Fitting an antibody to the acidic helices of AcpP

How can a binder grip a surface where negatively charged side chains surround exposed hydrophobic ones? Covering the hydrophobic groups is favorable, but pulling water away from a carboxylate has a cost. This mostly helical site on the acyl carrier protein AcpP poses that problem to an antibody Fv. Structures and binding effects here are all predicted by computer, with no experimental input.

Target: MSDIAERVKKIVIDHLGVDAEKVSEGASFIDDLGADSLDTVELVMAFEEEFGVEIPDDAADSILTVGDAVKFIEKAQA

Starting Fv: VH: EVQLQESGPSLVKPSQTLSLTCSVTGDSITSGLWNWIRKFPGNKLEYMGYIIYGASTNYNPSLESRISITRDTSKNQYYLQLNSVTTEDTATYFCARTGLHSSLAYWGQGTTLTVSS VL: QAVVTQESALTTSPGETVTLTCRSSTGAITDGHRVNWVQEKPDHLFTGLIGGGGNRVPGVPARFSGSLIGDKAALTITGAQTEDEAIYFCALWYNDLFVFGGGTKLTVL

Predicted complex (target, then binder):
């Protein structure tokens, strides 16, 4: 598991208060992890702060799973 | 730092549509949750709704048939439209940003609307 | 739906500790309600003080703190100052929207 994937999962666990075992890369923030609209906005902001990236509107709209977030950040930091 | 400024008419007649603009500087409206809130005479606040990335919205059910919140990311502005106003819509209207820790941290100065014949 | 209730008015003095409360008609207030405290000063000057989890907005003086006490949310001002005279609103995140309380007018004499 990459350093980025570990840090993303930690942010998700801490923010949503969910069990670590539920936070797989295929997990949907809304459907699987119970995030509401405020949670999803805050997760995007937390990812931007942690990784020093900006997540444009169309990218944010495409980030639906933990794995989506990891892939975007890996590409933005490459 | 994030700054918000409301603009629009100060007087609207009953049955007309209210249209307000929130102009945002210091951050992109593609980040955060962007609110419309109004304060009635008598100091009661009513949460109206929000817009977020992807132009996704949610509205106070009491307003759902009349309200529309939209945005223009190229102008860094978001908008309130309220149809079929009555004198009961007389209020001061605020835009506000919800950011880190779900905080309603930054508010505009407000714009007062009077609905009168 | 949820009715959020606050004291209508409280009076304190400079240097005193004062606690404002916020109650929900739907039951106990929890961290999921993302309790916010906002301050209104004259001429519609609104600023956020406390966000969800009791997190103070950056730049807000440390004398302001948010907590959950029993079934209620509380804003505590430790060592109130004359400039703290204002109206304080709590807001709860309920059904994907904020719901405001009626506001507490704090007088500092």
């Amino acid at each position: 598991m990459s350093d980025i994937a570990e840090r993303v999962k930690k942010i998700v666990i801490d923010h949503l208060g969910v069990d670590a075992e539920k936070v797989s890369e295929g997990a949907s923030f809304i459907d699987d992890l119970g995030a509401d609209s405020l949670d999803t906005v805050e997760l995007v902001m937390a990812f931007e702060e942690e990784f020093g990236v900006e997540i444009p509107d169309d990218a944010a709209d495409s980030i639906l799973t933990v794995g989506d977030a990891v892939k975007f950040i890996e590409k933005a930091q490459a | 730092e994030v700054q918000l400024q409301e603009s629009g008419p100060s007087l609207v007649k009953p049955s007309q549509t209210l249209s307000l603009t929130c102009s945002v500087t210091g951050d992109s409206i593609t980040s955060g949750l962007w609110n419309w809130i109004r304060k009635f005479p008598g100091n009661k606040l009513e949460y109206m709704g929000y817009i977020i990335y992807g132009a996704s919205t949610n509205y106070n059910p009491s307003l759902e048939s009349r309200i529309s919140i939209t945005r223009d990311t190229s102008k860094n502005q978001y908008y309130l439209q309220l149809n079929s106003v009555t004198t009961e819509d007389t209020a001061t209207y605020f835009c506000a940003r919800t950011g880190l820790h779900s905080s309603l941290a930054y508010w505009g100065q407000g714009t007062t609307l009077t609905v009168s014949s | 739906q949820a009715v959020v209730t606050q004291e209508s008015a409280l009076t304190t003095s400079p240097g005193e500790t004062v606690t404002l409360t916020c109650r929900s008609s739907t039951g106990a207030i929890t961290d999921g309600h993302r309790v916010n405290w906002v301050q209104e000063k004259p001429d519609h000057l609104f600023t956020g003080l406390i966000g969800g989890g009791g997190n103070r907005v950056p730049g807000v003086p440390a004398r302001f703190s948010g907590s959950l006490i029993g079934d209620k949310a509380a804003l505590t001002i430790t060592g109130a100052q004359t400039e703290d005279e204002a109206i304080y609103f709590c807001a709860l995140w309920y059904n994907d929207l904020f719901v405001f309380g009626g506001g507490t007018k704090l007088t500092v004499l």

H: and L: mark the antibody's heavy and light chains, and unprefixed residues are the target's. Numbering is sequential along each chain.

Initially, H:Leu33, H:Ser102 and L:Trp93 surround Leu38, while H:Ile52 and H:Tyr53 cover Val41. H:Arg71 pairs with Asp57, and L:Arg34 with Asp36 and Asp39. Each candidate is made from, and compared with, the incumbent, the best design so far.

Problem: What does changing H:asparagine 58 to tyrosine do?

Solution: Predicted binding is about the same. Neither side chain steadily touches the target from this CDR-H2 position. The incumbent stays.

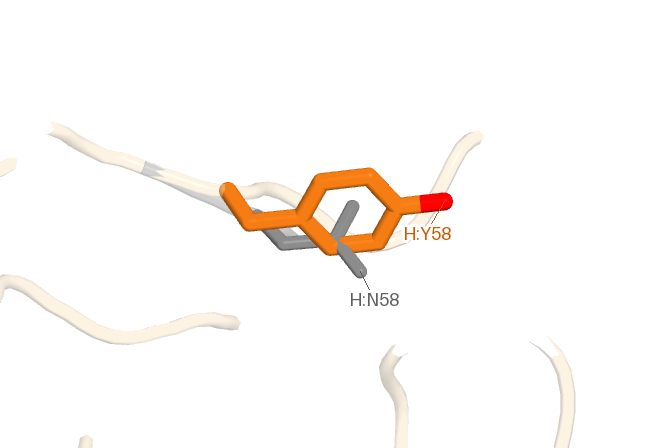
H:asparagine 58 to tyrosine, with no target residue near enough to draw; close-ups show old side chains gray, new ones orange and target residues blue. The close-ups each come from a single predicted structure, whose polar contacts are dashed; the description keeps to bonds found in a majority of the models.

Problem: What about H:glycine 99 to valine with L:aspartate 96 to asparagine?

Solution: The modelled interface holds level. In CDR-H3, valine packs against Met45, which glycine only grazed. In CDR-L3, asparagine removes a negative charge near Asp36. The contacts do not explain why these bring no net gain, and neither is kept.

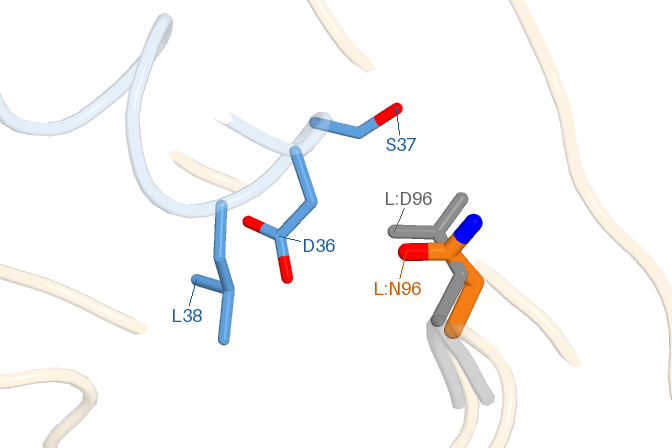
L:aspartate 96 to asparagine, with Asp36, Ser37 and Leu38.

Problem: How does H:tyrosine 53 to isoleucine fare with L:aspartate 96 to alanine?

Solution: This candidate is predicted to bind far worse, and cannot be placed reliably on the target. The CDR-H2 tyrosine hydrogen-bonded to Thr40 and lay against Thr40, Val41, Ala60 and Asp61. Losing its ring may matter, but either substitution could be responsible. Both are dropped.

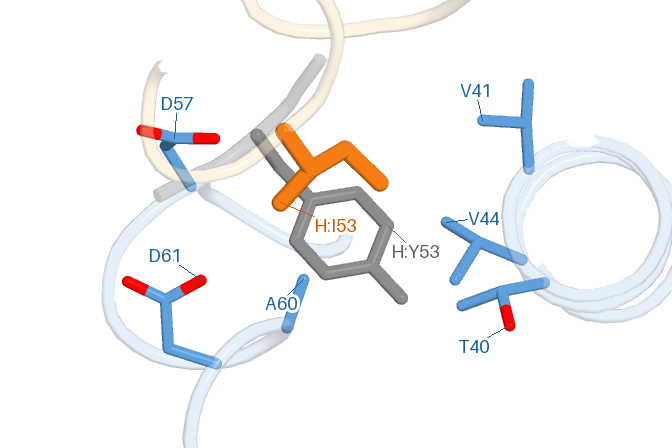
H:tyrosine 53 to isoleucine, with Thr40, Val41, Ala60 and Asp61.

Problem: What follows from H:glycine 32 to leucine?

Solution: The modelled interface deteriorates. Glycine in CDR-H1 skimmed Val41 and Met45. Leucine rests on Met45, but H:Tyr53 leaves Asp61 and the H:Gly54 backbone loses its hydrogen bond to Asp57. The bulk probably displaces the neighboring loop, and glycine stays.

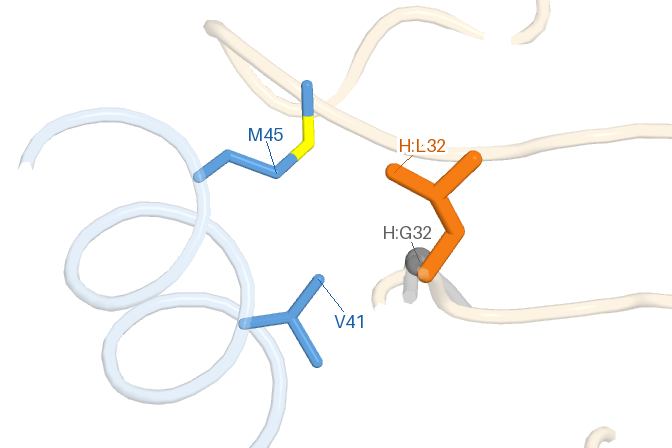
H:glycine 32 to leucine, with Val41 and Met45.

Problem: What is the effect of H:threonine 98 to serine?

Solution: Predicted binding worsens. Threonine brushed Leu38, whereas serine has no steady contact. So small a loss hardly explains the result, though the methyl group might help shape CDR-H3. Threonine remains.

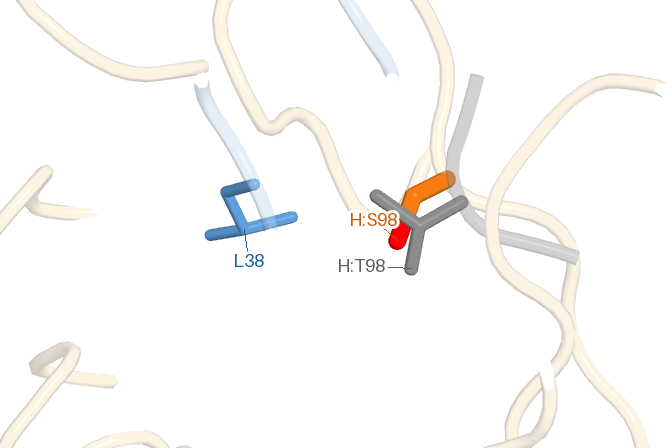
H:threonine 98 to serine, with Leu38.

Problem: What happens on changing H:glycine 54 to alanine?

Solution: The prediction scarcely moves. Alanine preserves the backbone hydrogen bond to Asp57 and adds packing against Asp61. A methyl group seems to fit but offers a carboxylate little, and is not adopted.

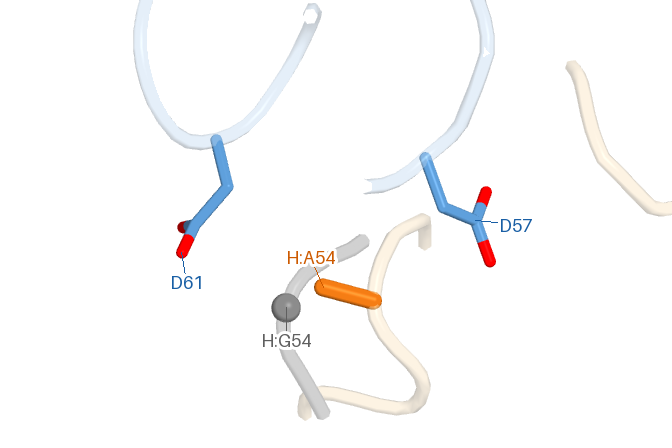
H:glycine 54 to alanine, with Asp57 and Asp61.

Problem: What comes of H:tyrosine 53 to histidine with L:histidine 33 to arginine?

Solution: The modelled interface improves. Histidine keeps only tyrosine's packing on Ala60. In CDR-L1, arginine replaces a side chain with no steady contact, hydrogen-bonding to the backbone of His15 and Leu16 and lying against Leu16. The backbone hydrogen bond to Glu42 passes from H:Ser102 to H:His101, and L:Arg34 slips off Leu38. Arginine's reach is a plausible benefit, but the substitutions cannot be credited separately. Both enter the new incumbent.

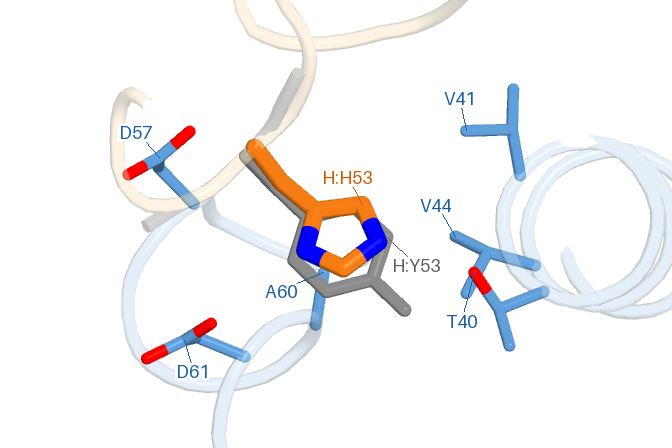
H:tyrosine 53 to histidine, with Thr40, Val41, Ala60 and Asp61.

Problem: How does the Fv respond to H:arginine 97 to isoleucine with H:glycine 99 to serine?

Solution: It is predicted to bind far worse. Isoleucine loses arginine's faint contact with Met45, while serine grazes Met45 as glycine did. Elsewhere, H:Gly54 and H:Arg71 release Asp57, and H:His101 releases Glu42. Such scattered losses suggest altered CDR-H3 support or docking, from either substitution or both. Neither is retained.

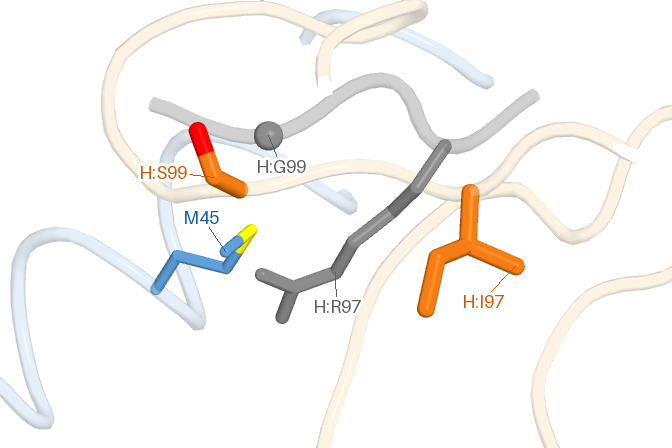
H:arginine 97 to isoleucine and H:glycine 99 to serine, with Met45.

Problem: What does H:serine 56 to arginine change?

Solution: The candidate is predicted to bind better. Serine made no steady contact, but arginine extends from CDR-H2 to form a salt bridge with Asp61. H:His53 also gains packing on Thr40, Val41 and Asp61, suggesting that the charge pair settles the loop. This becomes the incumbent.

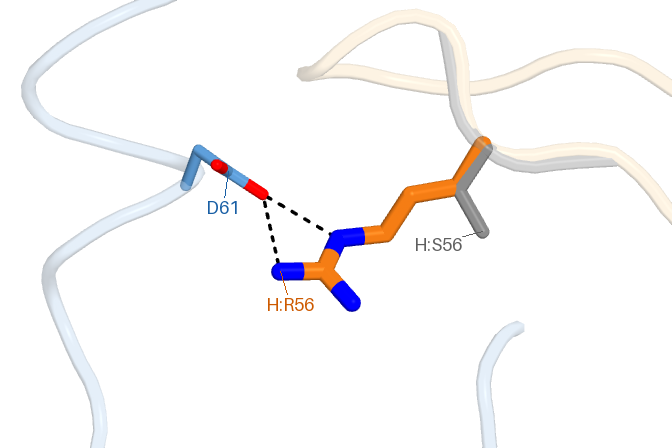
H:serine 56 to arginine, with Asp61.

Problem: And H:glycine 54 to arginine?

Solution: The modelled interface deteriorates sharply. Arginine keeps the backbone bond to Asp57, packs against Asp57 and Asp61, and pairs with Asp61, while H:Ser31 gains a hydrogen bond to Glu48. However, H:Tyr50 loses packing on Ser37, and H:His53 on Thr40 and Val41. Since alanine was tolerated earlier, the likely trouble is bulk, or competition with H:Arg56 for Asp61. Glycine stays.

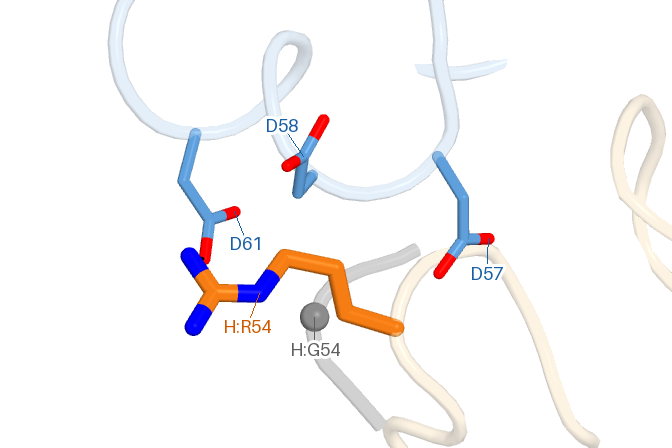
H:glycine 54 to arginine, with Asp57, Asp58 and Asp61.

Problem: What results from H:leucine 100 to arginine?

Solution: The modelled interface improves. Arginine preserves leucine's packing on Met45 and Ala46 and adds salt bridges to Glu42 and Glu49. Its hydrocarbon stem and charged tip appear to suit this hydrophobic patch flanked by acids. The substitution joins the incumbent.

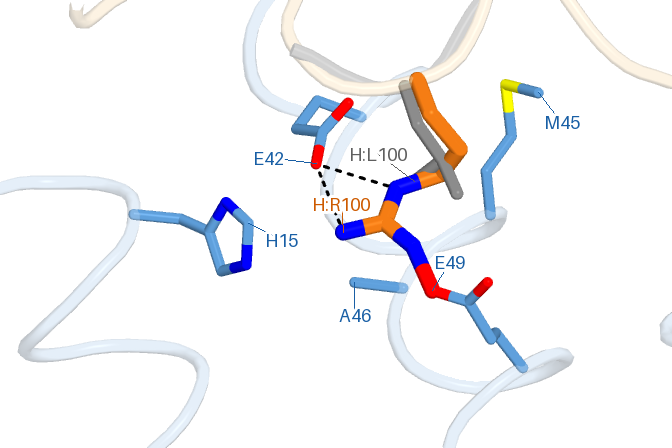
H:leucine 100 to arginine, with Glu42, Met45, Ala46 and Glu49.

Problem: How does L:tyrosine 94 to histidine compare?

Solution: Predicted binding is essentially unchanged. Neither ring steadily engages the target from this CDR-L3 position, so the incumbent stands.

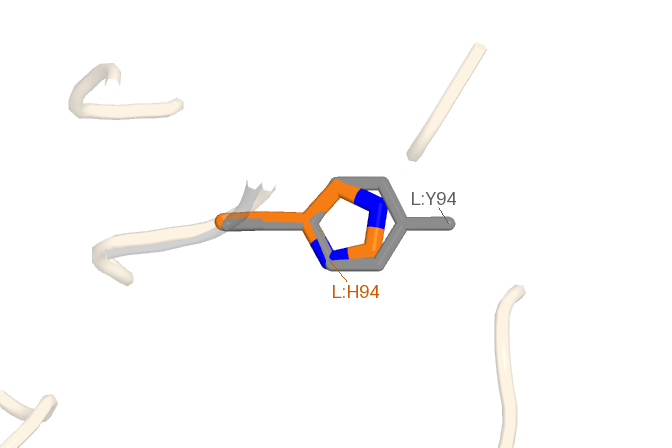
L:tyrosine 94 to histidine, with no target residue near enough to draw.

Problem: What about H:serine 102 to glycine with L:arginine 34 to lysine?

Solution: The modelled interface is about as good as before. Glycine only skims Leu38 and Glu42, where serine packed on Leu38, and H:Ile52 gains contact with Ser37. Lysine maintains the salt bridges to Asp36 and Asp39, suggesting that either positive side chain can serve. Neither substitution is carried forward.

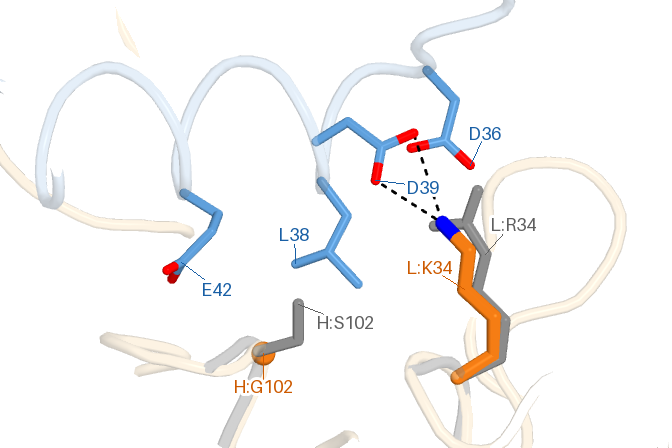
H:serine 102 to glycine and L:arginine 34 to lysine, with Asp36, Leu38, Asp39 and Glu42.

Problem: What does H:leucine 33 to alanine do?

Solution: This candidate is predicted to bind worse. Leucine covered Leu38 and Val41 from CDR-H1, and alanine hardly reaches them. H:Ile52 gains packing on Ser37 and L:Arg34 on Leu38, but H:Tyr50 loses its hydrogen bond to Ser37. The short side chain probably leaves the hydrophobic center underfilled, and leucine stays.

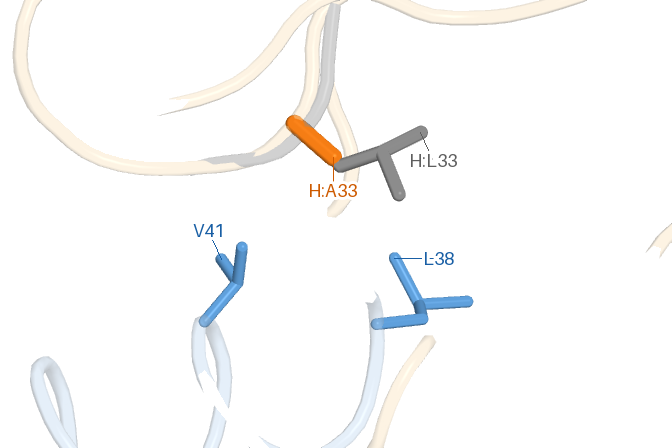
H:leucine 33 to alanine, with Leu38 and Val41.

Problem: What is the outcome of H:serine 102 to leucine?

Solution: The modelled interface deteriorates. Leucine touches Leu38 as serine did, but also presses against Glu42, perhaps shielding its charge from water. That fits the tolerance of glycine in the earlier pair. Serine remains.

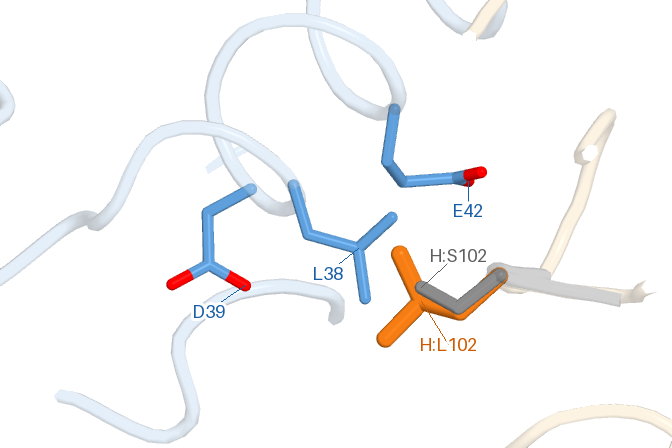
H:serine 102 to leucine, with Leu38, Asp39 and Glu42.

Problem: How does H:leucine 33 to valine fare with L:aspartate 96 to tyrosine?

Solution: Predicted binding is far worse, and no dependable bound arrangement emerges. Valine shortens the side chain covering Leu38 and Val41, while tyrosine replaces the charge near Asp36 with a bulky ring. Either could disrupt the fit, and both are discarded.

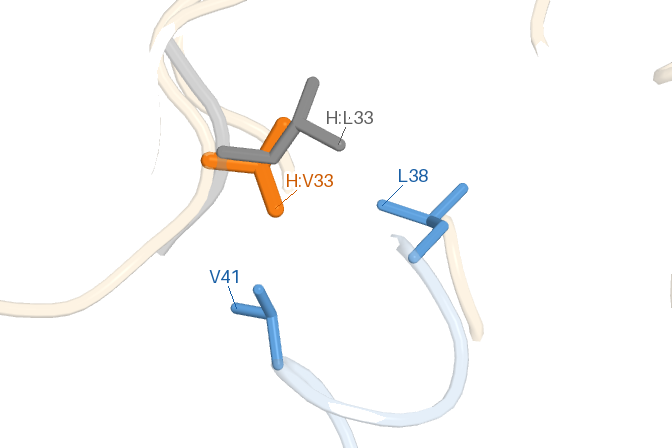
H:leucine 33 to valine, with Leu38 and Val41.

The best design overall carries H:His53, H:Arg56, H:Arg100 and L:Arg33. It is predicted to bind far better than the start, with a confidently modelled interface.

Final Fv: VH: EVQLQESGPSLVKPSQTLSLTCSVTGDSITSGLWNWIRKFPGNKLEYMGYIIHGARTNYNPSLESRISITRDTSKNQYYLQLNSVTTEDTATYFCARTGRHSSLAYWGQGTTLTVSS VL: QAVVTQESALTTSPGETVTLTCRSSTGAITDGRRVNWVQEKPDHLFTGLIGGGGNRVPGVPARFSGSLIGDKAALTITGAQTEDEAIYFCALWYNDLFVFGGGTKLTVL

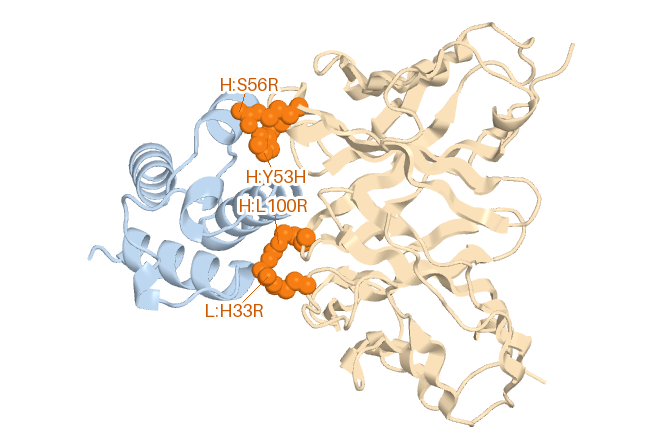
The final complex, with the target pale blue, the binder pale orange and side chains differing from the start as orange spheres.

What, then, does AcpP want? The predictions favor hydrophobic cover for Leu38 and Val41, supplied by H:Leu33, H:Ile52 and L:Trp93, with rings at H:50 and H:53 meeting Ser37 and the patch around Ala60. Around this center they favor long, positive side chains: H:Arg56 for Asp61, H:Arg71 for Asp57, H:Arg100 for Glu42 and Glu49, and arginine or lysine at L:34 for Asp36 and Asp39. L:Arg33 extends the interface to His15 and Leu16, although its benefit is seen only together with H:His53.

The predictions also favor small residues at H:32, H:54 and H:102, and keeping H:Thr98 and, less certainly, H:Arg97. Avoid shrinking H:Leu33, crowding Glu42 with a nonpolar group, or adding a salt bridge at the expense of neighboring packing.